Scientist: What is the target?

Colleague: A DUF4359 domain-containing protein from Rhodobacterales, or possibly one domain of it. The site is a largely hydrophobic helical surface with neighbouring loops.

Scientist: The target sequence is: MRYILLLVAAALLYASNPTIRDFNFFLKSEVVERLQSQDDTVSLLATEIFATAALDATYRKNYLLFSMYTVDTAGLRLFAPDLPVKVSILGVAGNFILLDKIEL

The starting binder, a nanobody, is: QVQLVESGGGLVQAGGSLRLSCAASGRTSDIAVMGWFRQAPGKEREIVGAILIKLGVTYYADSVRGRVTISRDYAQNTVYLQMNSLKPEDTAVYYCAAEEFDPSSGGNIKVKKVYWGQGTQVTVSS

Co-folded model of the target and the binder:
């Protein structure tokens, strides 16, 4: 019984390990949350370009049951200077968890 | 103040090419993002692509990916949209936009001000 539950849990984690495409959607929503704008059309332009910049600076490492994403913020700090040098994100079970707290 | 002037629109045959220009003038030092939108008759305005000027990062919408290229002339504050393999569905008014950012916003990305061009008509005949 116990070993069957572990095998099922591992299979579910493997199947739900997020992809780089899933991460791109996550980046877009994070950019939207950090974007201060009064014009929704402008927010779309900024969202797409800053998410692309973040994705271009991302290194993904696949651990089979989960994945890690490291974003080098050097370019992004021109626009959000309080970002840490690197941002680490855990991708697991179809979700993304920000491991480095970005508070302001 | 920043002013944007678009040029290069017109009538082209399907399969043809057209190069749009957006010249920025005024106090352009804080313009970080420039991009292109289009609006076809009866449709909502949609993004075509953008460039993050200081980093050179470009974005293209899926509908035009592989057929358009955004480039810049840094010395003249001009951004270009090169469109190739044009289709009748690319017929639209194309608008240039520029975004001025405030880097003092901490961990947030603050858009200080947005500038729009007047639009230029692109018509692709079949």

Colleague: We number each chain sequentially, not by an antibody scheme. Every swap is in the binder, and the residues it touches are the target's. All structures and binding effects here are computed, with no binder made or tested.

Scientist: The first step is Val57Ile with Tyr59Asn, in CDR2. Val57 touches target Thr52 and Ala53, and Tyr59 lies against Glu48. Is this better, worse or the same for binding?

Colleague: Far worse, by prediction, so the starting design stays. Ile57 keeps the same partners, while Asn59 trades Glu48 for a hydrogen bond to Thr52. Crowding at 57 or poorer packing at 59 could be responsible.

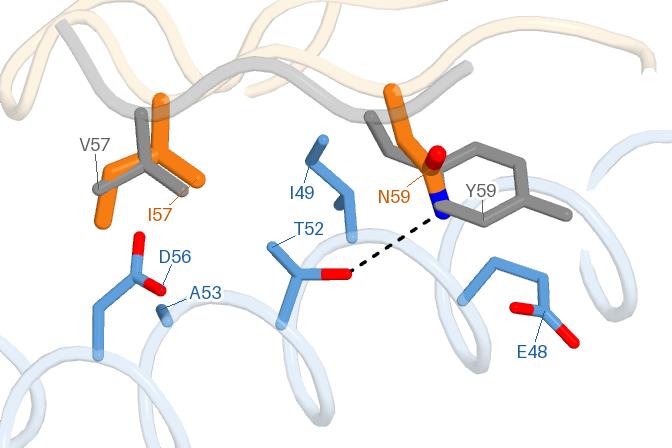
Val57Ile and Tyr59Asn near target Glu48, Thr52 and Ala53, with old side chains gray, new ones orange and target residues blue. Each close-up shows one of several predicted models, with close polar atoms joined by dashes; a bond that most other predictions lack is treated as absent in the text.

Scientist: In CDR3, Glu99 sits against target Val42 and Leu45, and Lys110 against Gln36. How do Glu99Leu and Lys110Arg affect the favourability of binding?

Colleague: It is predicted to rise, and both are kept. Leu99 meets the same greasy pair without a charge, and Arg110 adds a hydrogen bond to Gln36. Either could help.

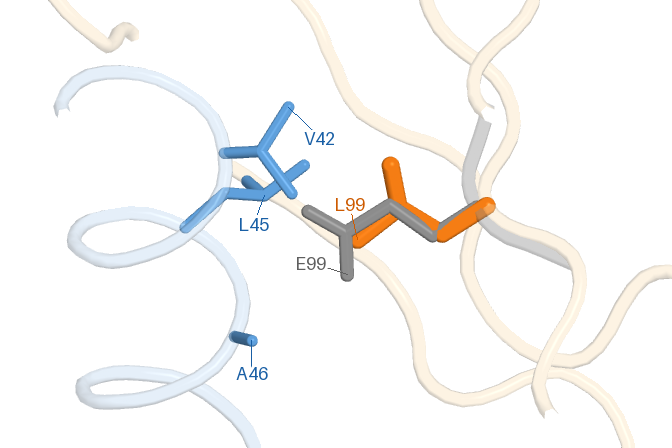
Glu99Leu beside target Val42, Leu45 and Ala46.

Scientist: Leu52 in CDR2 nestles against target Ile49, Phe50 and Phe79. Would Leu52Tyr improve our hit?

Colleague: No, it is a predicted setback. Tyrosine hydrogen-bonds to the backbone of Gly75 but loses Phe50. Leucine's shape probably fits this hydrophobic cluster better.

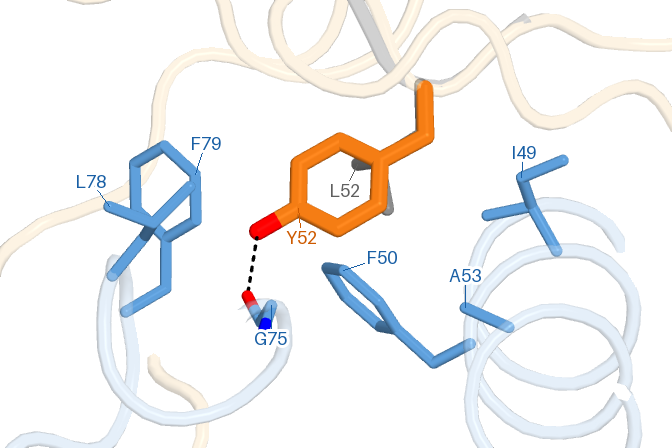
Leu52Tyr among target Ile49, Phe50, Gly75 and Phe79.

Scientist: Leu99 covers target Val42 and Leu45. How does Leu99Val compare with the best design so far?

Colleague: Predicted binding is about the same, so leucine stays. Valine reaches only Val42, suggesting that the Leu45 contact from here matters little.

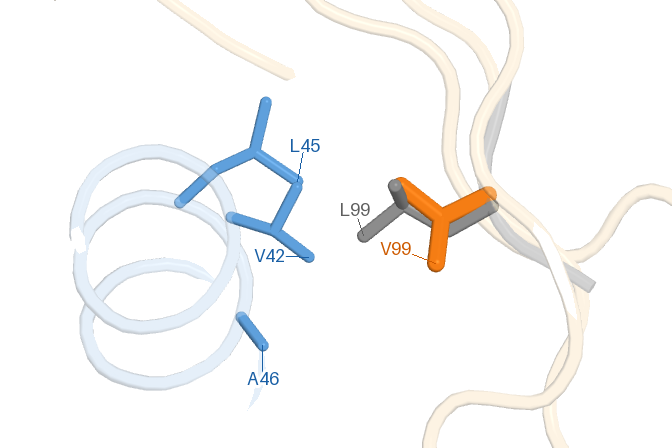
Leu99Val near target Val42 and Leu45.

Scientist: In CDR2, Ala50 faces target Leu45 and Ile49, and Leu55 touches Gly75. What do Ala50Phe and Leu55Ser do to binding?

Colleague: Its predicted favourability drops sharply. The binder has no reliable placement, so new contacts can't be read. A ring may not fit where alanine meets the helix, though serine also removes hydrophobic surface.

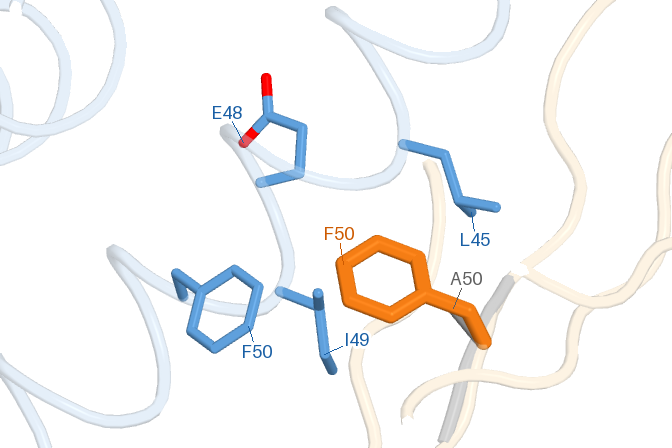
Ala50Phe near target Leu45 and Ile49, with the variant laid onto the earlier design's pose.

Scientist: Back to Leu99, over target Val42 and Leu45. Would Leu99Ala be an improvement?

Colleague: No, it is modelled as a lateral change. Alanine only grazes Val42, so the earlier gain probably owes little to leucine's bulk.

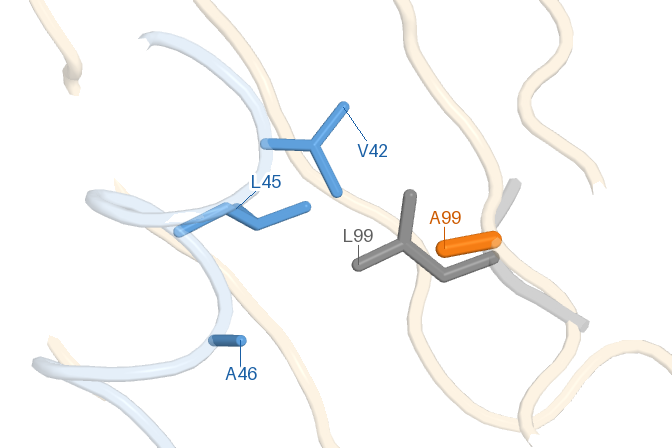
Leu99Ala beside target Val42 and Leu45.

Scientist: Tyr59 rests on target Glu48 and Ile49, and Arg110 hydrogen-bonds to Gln36. Is Tyr59Phe with Arg110Ser better, worse or the same?

Colleague: About the same in predicted binding, and neither is kept. Phe59 retains both partners, while Ser110 hardly reaches Gln36. Unless the effects cancel, the tyrosine's hydroxyl and the arginine's hydrogen bond are both dispensable.

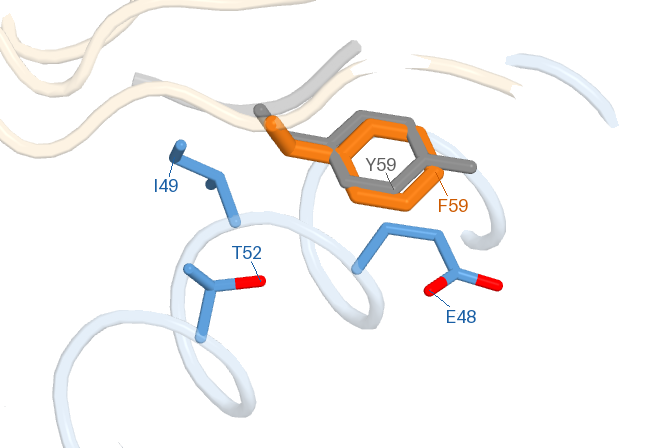
Tyr59Phe against target Glu48 and Ile49.

Scientist: In CDR3, Ser105 has no lasting contact, and Asn108 touches target Gln36. How is binding affected by Ser105Gly with Asn108Tyr?

Colleague: It is computed to become more favourable, and both carry forward. Tyr108 spans Arg34 and Gln36, while Gly105 still has no steady partner. Binder Gly106 gains a backbone hydrogen bond with Asp82, and binder Phe101 picks up Phe79. The ring's broad surface may help, or glycine may let the loop settle.

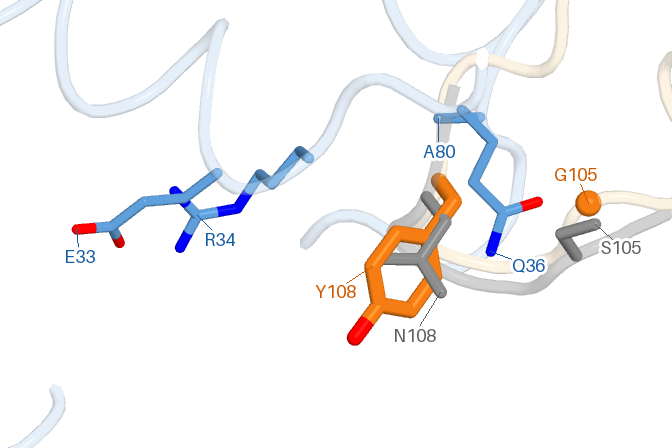
Asn108Tyr and Ser105Gly, with target Arg34 and Gln36.

Scientist: Val57 lies on target Thr52 and Ala53. Would Val57Thr improve on the best design so far?

Colleague: No, the prediction is a sideways move, so valine stays. Threonine keeps both partners and adds Ile49, while binder Phe101 loses Phe79. Its valine-like shape probably makes the hydroxyl tolerable.

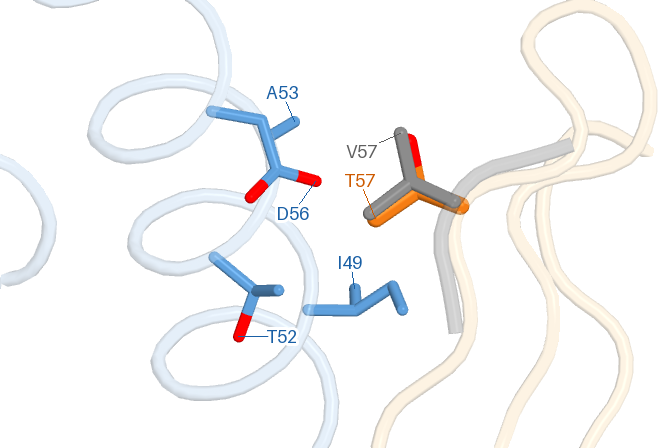
Val57Thr near target Ile49, Thr52 and Ala53.

Scientist: Leu99 touches target Val42 and Leu45, and Val114, also in CDR3, touches Val42. How does Leu99Glu with Val114Thr compare?

Colleague: Predicted binding is about level, and neither is adopted. Glu99 keeps Leu45 and hydrogen-bonds to Ser43, while Thr114 has no steady contact. Binder Val111 loses Val42 but gains a backbone hydrogen bond with Gln38. New polar contacts may offset lost packing, so a charge at 99 isn't necessarily costly.

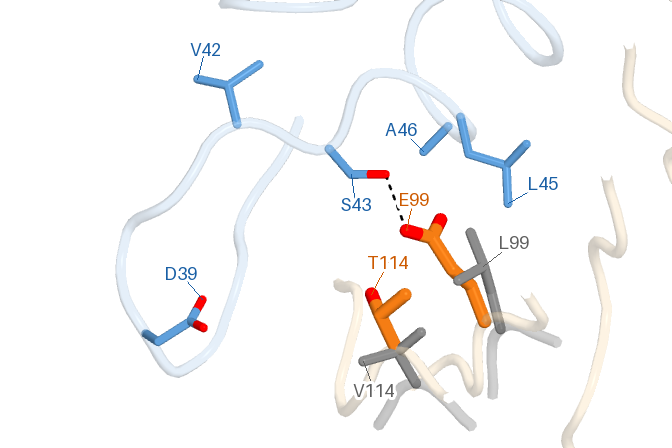
Leu99Glu and Val114Thr near target Val42, Ser43 and Leu45.

Scientist: Leu55 touches target Gly75. Ile109 in CDR3 pairs its backbone with Arg34 and Gln36, and its side chain meets Leu35 and Phe50. What happens to binding with Leu55Phe and Ile109Val?

Colleague: Its modelled favourability goes down. Phe55 adds Leu78, and Val109 keeps its partners and adds Phe79, but binder Leu52 loses Phe50. The hydrophobic cluster may fit less snugly, through either swap.

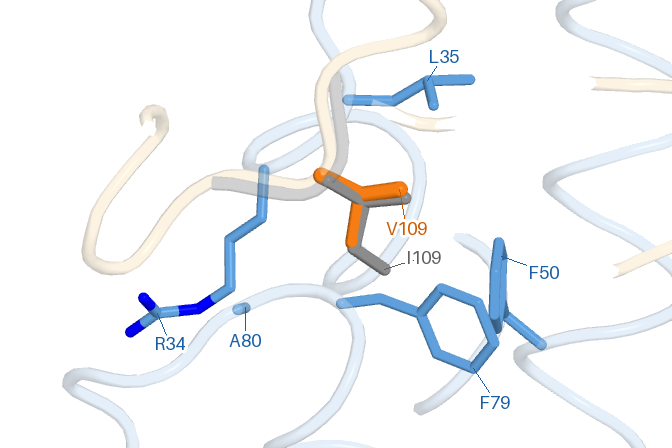
Ile109Val among target Arg34, Leu35, Phe50 and Phe79.

Scientist: Ala50 faces target Leu45 and Ile49, and Gly106 bonds to the backbone of Asp82. Would Ala50Phe with Gly106Asp improve our hit?

Colleague: No, it is a large predicted setback. The binder shifts: Phe50 now meets target Ile49 and Thr52, and framework Phe37 and Ile47 lose Thr41 and Leu44, respectively. Asp106 still bonds to Asp82, but brings like charges together. Both variants with Ala50Phe fare badly, which suggests crowding, though neither isolates it.

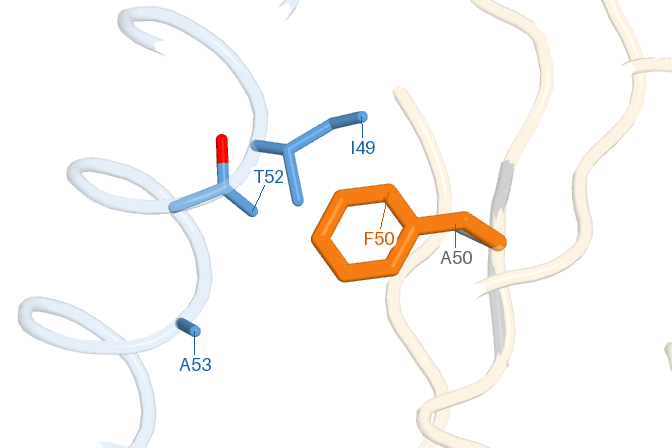
Ala50Phe near target Ile49, Thr52 and Ala53, with the old binder laid onto the new pose.

Scientist: In CDR3, Phe101 contacts target Phe50 and Phe79. Val111 pairs its backbone with Gln36 and touches Ser37 and Val42. Is Phe101Leu with Val111Tyr better, worse or the same?

Colleague: Worse, as predicted binding goes. Both side chains keep their partners, but Tyr111 loses the backbone bond, and binder Ala50 and Leu99 lose Leu45. Tyrosine may disturb the backbone pairing, or leucine may be a poor substitute for ring-to-ring packing.

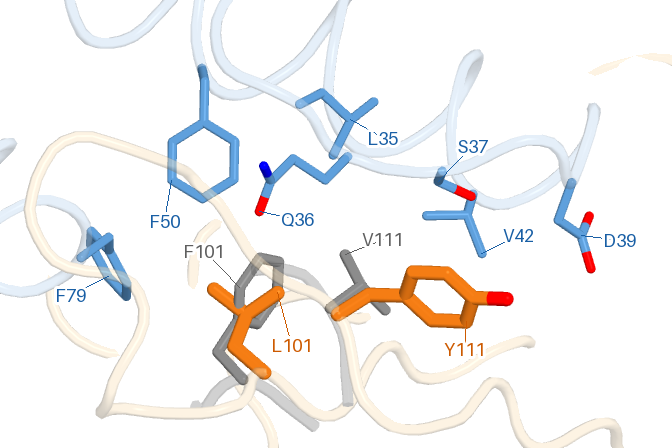
Val111Tyr and Phe101Leu near target Gln36, Val42, Phe50 and Phe79.

Scientist: Ala32 in CDR1 touches target Phe79. How does Ala32Gly affect the favourability of binding?

Colleague: It goes up in the prediction, and the swap is kept. Glycine only brushes Phe79, which now also meets binder Ile109. Removing the methyl may let that ring settle against CDR3.

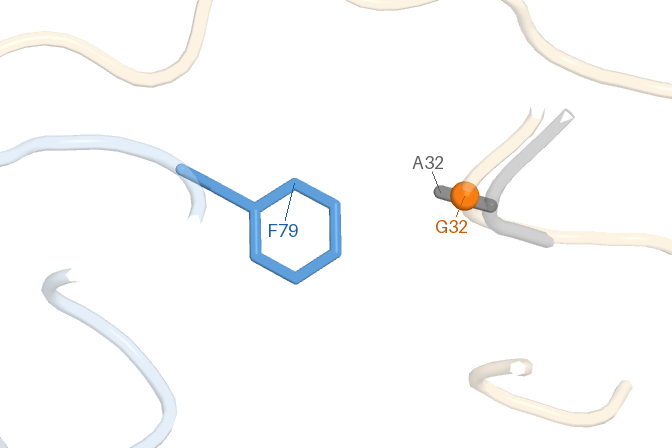
Ala32Gly beside target Phe79.

Scientist: Leu52 sits among target Ile49, Phe50 and Phe79. Would Leu52Trp be an improvement?

Colleague: No, binding is expected to weaken. Tryptophan reaches Ala53, Gly75 and Leu76 but gives up Ile49, and binder Leu55 loses Gly75. Like tyrosine, it seems too bulky to sit where leucine does.

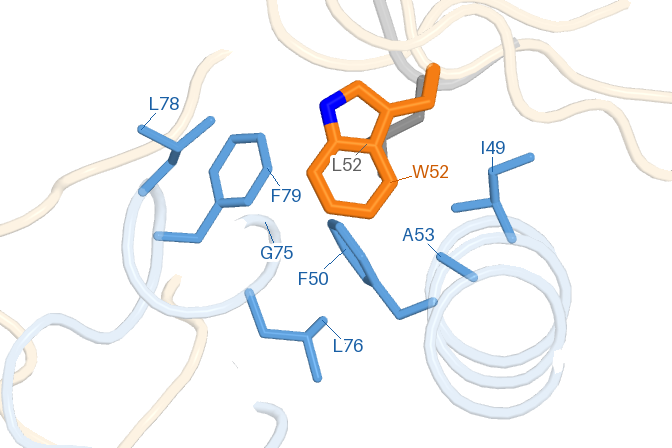
Leu52Trp among target Ile49, Phe50, Ala53, Gly75, Leu76 and Phe79.

Scientist: Leu99 covers target Val42 and Leu45, and Tyr108 lies along Arg34 and Gln36. How does Leu99Glu with Tyr108Asn compare with the best design so far?

Colleague: Its predicted binding is worse. Glu99 touches only Val42, Asn108 keeps both partners, and binder Ile109 loses Phe79. Since Glu99 is tolerated alongside Val114Thr, losing the ring is the likelier cause, though that is an inference.

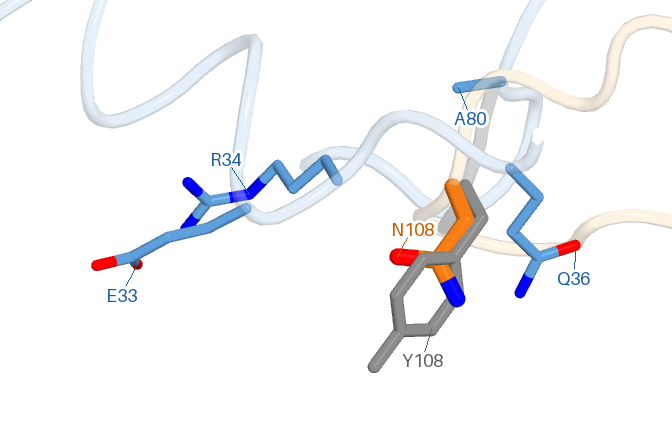
Tyr108Asn near target Arg34 and Gln36.

Scientist: Tyr59 rests on target Glu48 and Ile49. Val111 bonds to the backbone of Gln36 and touches Ser37 and Val42. How is binding affected by Tyr59Ala with Val111Leu?

Colleague: Predicted favourability is essentially unaffected, so neither is kept. Ala59 retains only Ile49, and Leu111 loses Val42 but preserves the backbone bond. That bond may matter more than the lost packing, and 59 apparently needs no ring.

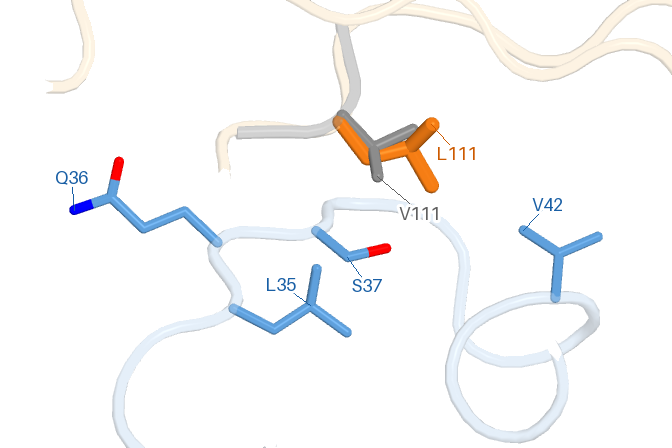
Val111Leu near target Gln36, Ser37 and Val42.

Scientist: Ala50 faces target Leu45 and Ile49, and Tyr59 touches Glu48 and Ile49. Would Ala50Leu with Tyr59Phe improve our hit?

Colleague: No, it is a computed setback. Phe59 keeps its partners, but Leu50 loses Leu45, and the framework again loses Thr41 and Leu44. With Phe59 tolerated in another pairing, the larger side chain at 50 is probably propping the binder off the helix.

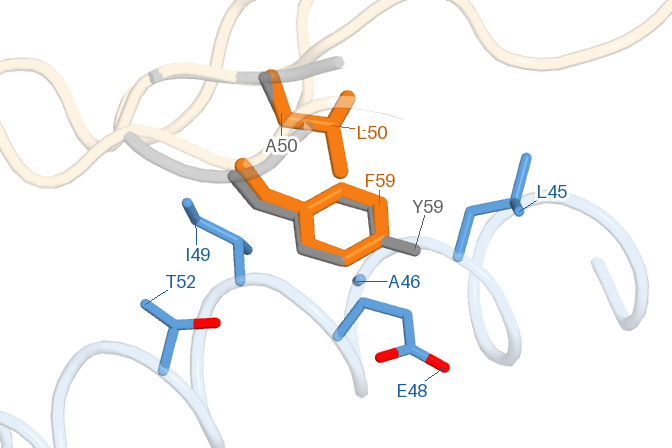
Tyr59Phe and Ala50Leu near target Leu45, Glu48 and Ile49.

Scientist: Gly107 in CDR3 skims target Arg34, Ala80, Asp82 and Leu83, and Arg110 hydrogen-bonds to Gln36. Is Gly107Leu with Arg110Lys better, worse or the same?

Colleague: About the same, by prediction, so neither is kept. Leu107 lies against Asp82, Leu83, Ile102 and Glu103, and binder Tyr108 gains Leu104. Lys110 touches Gln36 without the hydrogen bond. The contacts don't explain why the added packing brings no gain.

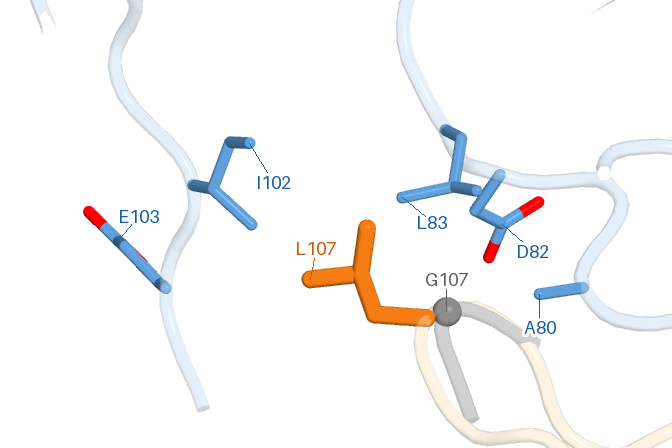
Gly107Leu near target Asp82, Leu83, Ile102 and Glu103.

Scientist: Which design comes out best overall?

Colleague: The one carrying Ala32Gly, Glu99Leu, Ser105Gly, Asn108Tyr and Lys110Arg. It is predicted to bind far better than the start, with a confidently modelled interface.

Its sequence is: QVQLVESGGGLVQAGGSLRLSCAASGRTSDIGVMGWFRQAPGKEREIVGAILIKLGVTYYADSVRGRVTISRDYAQNTVYLQMNSLKPEDTAVYYCAALEFDPSGGGYIRVKKVYWGQGTQVTVSS

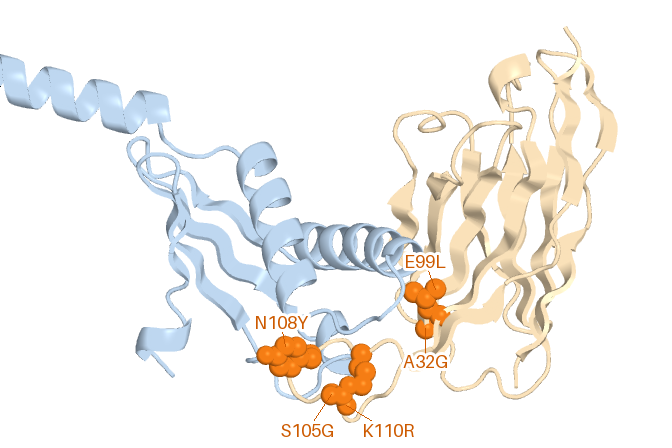
The final complex, with the target pale blue, the binder pale orange and side chains that differ from the start as orange spheres.

Scientist: So what does this target want from a binder?

Colleague: The predictions favor a close hydrophobic fit around target Leu45, Ile49, Phe50 and Phe79. On the binder, that means leucine at 52 and a small residue such as alanine at 50, supported by Val33, Phe101, Ile109 and framework Phe37 and Ile47. Glycine at 32 is preferred to alanine, the only gain traced to a single swap.

They also favor CDR3 backbone pairing, from binder 109 and 111 to target Arg34 and Gln36, and from binder Gly106 to Asp82. Tyrosine at 108, kept together with Gly105, appears useful, and valine or leucine suits 111. Binder positions 99 and 110 are fairly forgiving, 57 accepts valine or threonine, and 59 seems to accept a ring or alanine.

They argue against large rings at 52 and, from paired swaps, against bulk at 50, tyrosine at 111, and Ile57 combined with Asn59. An added contact or hydrogen bond is no promise of better predicted binding, especially when it disturbs the existing fit.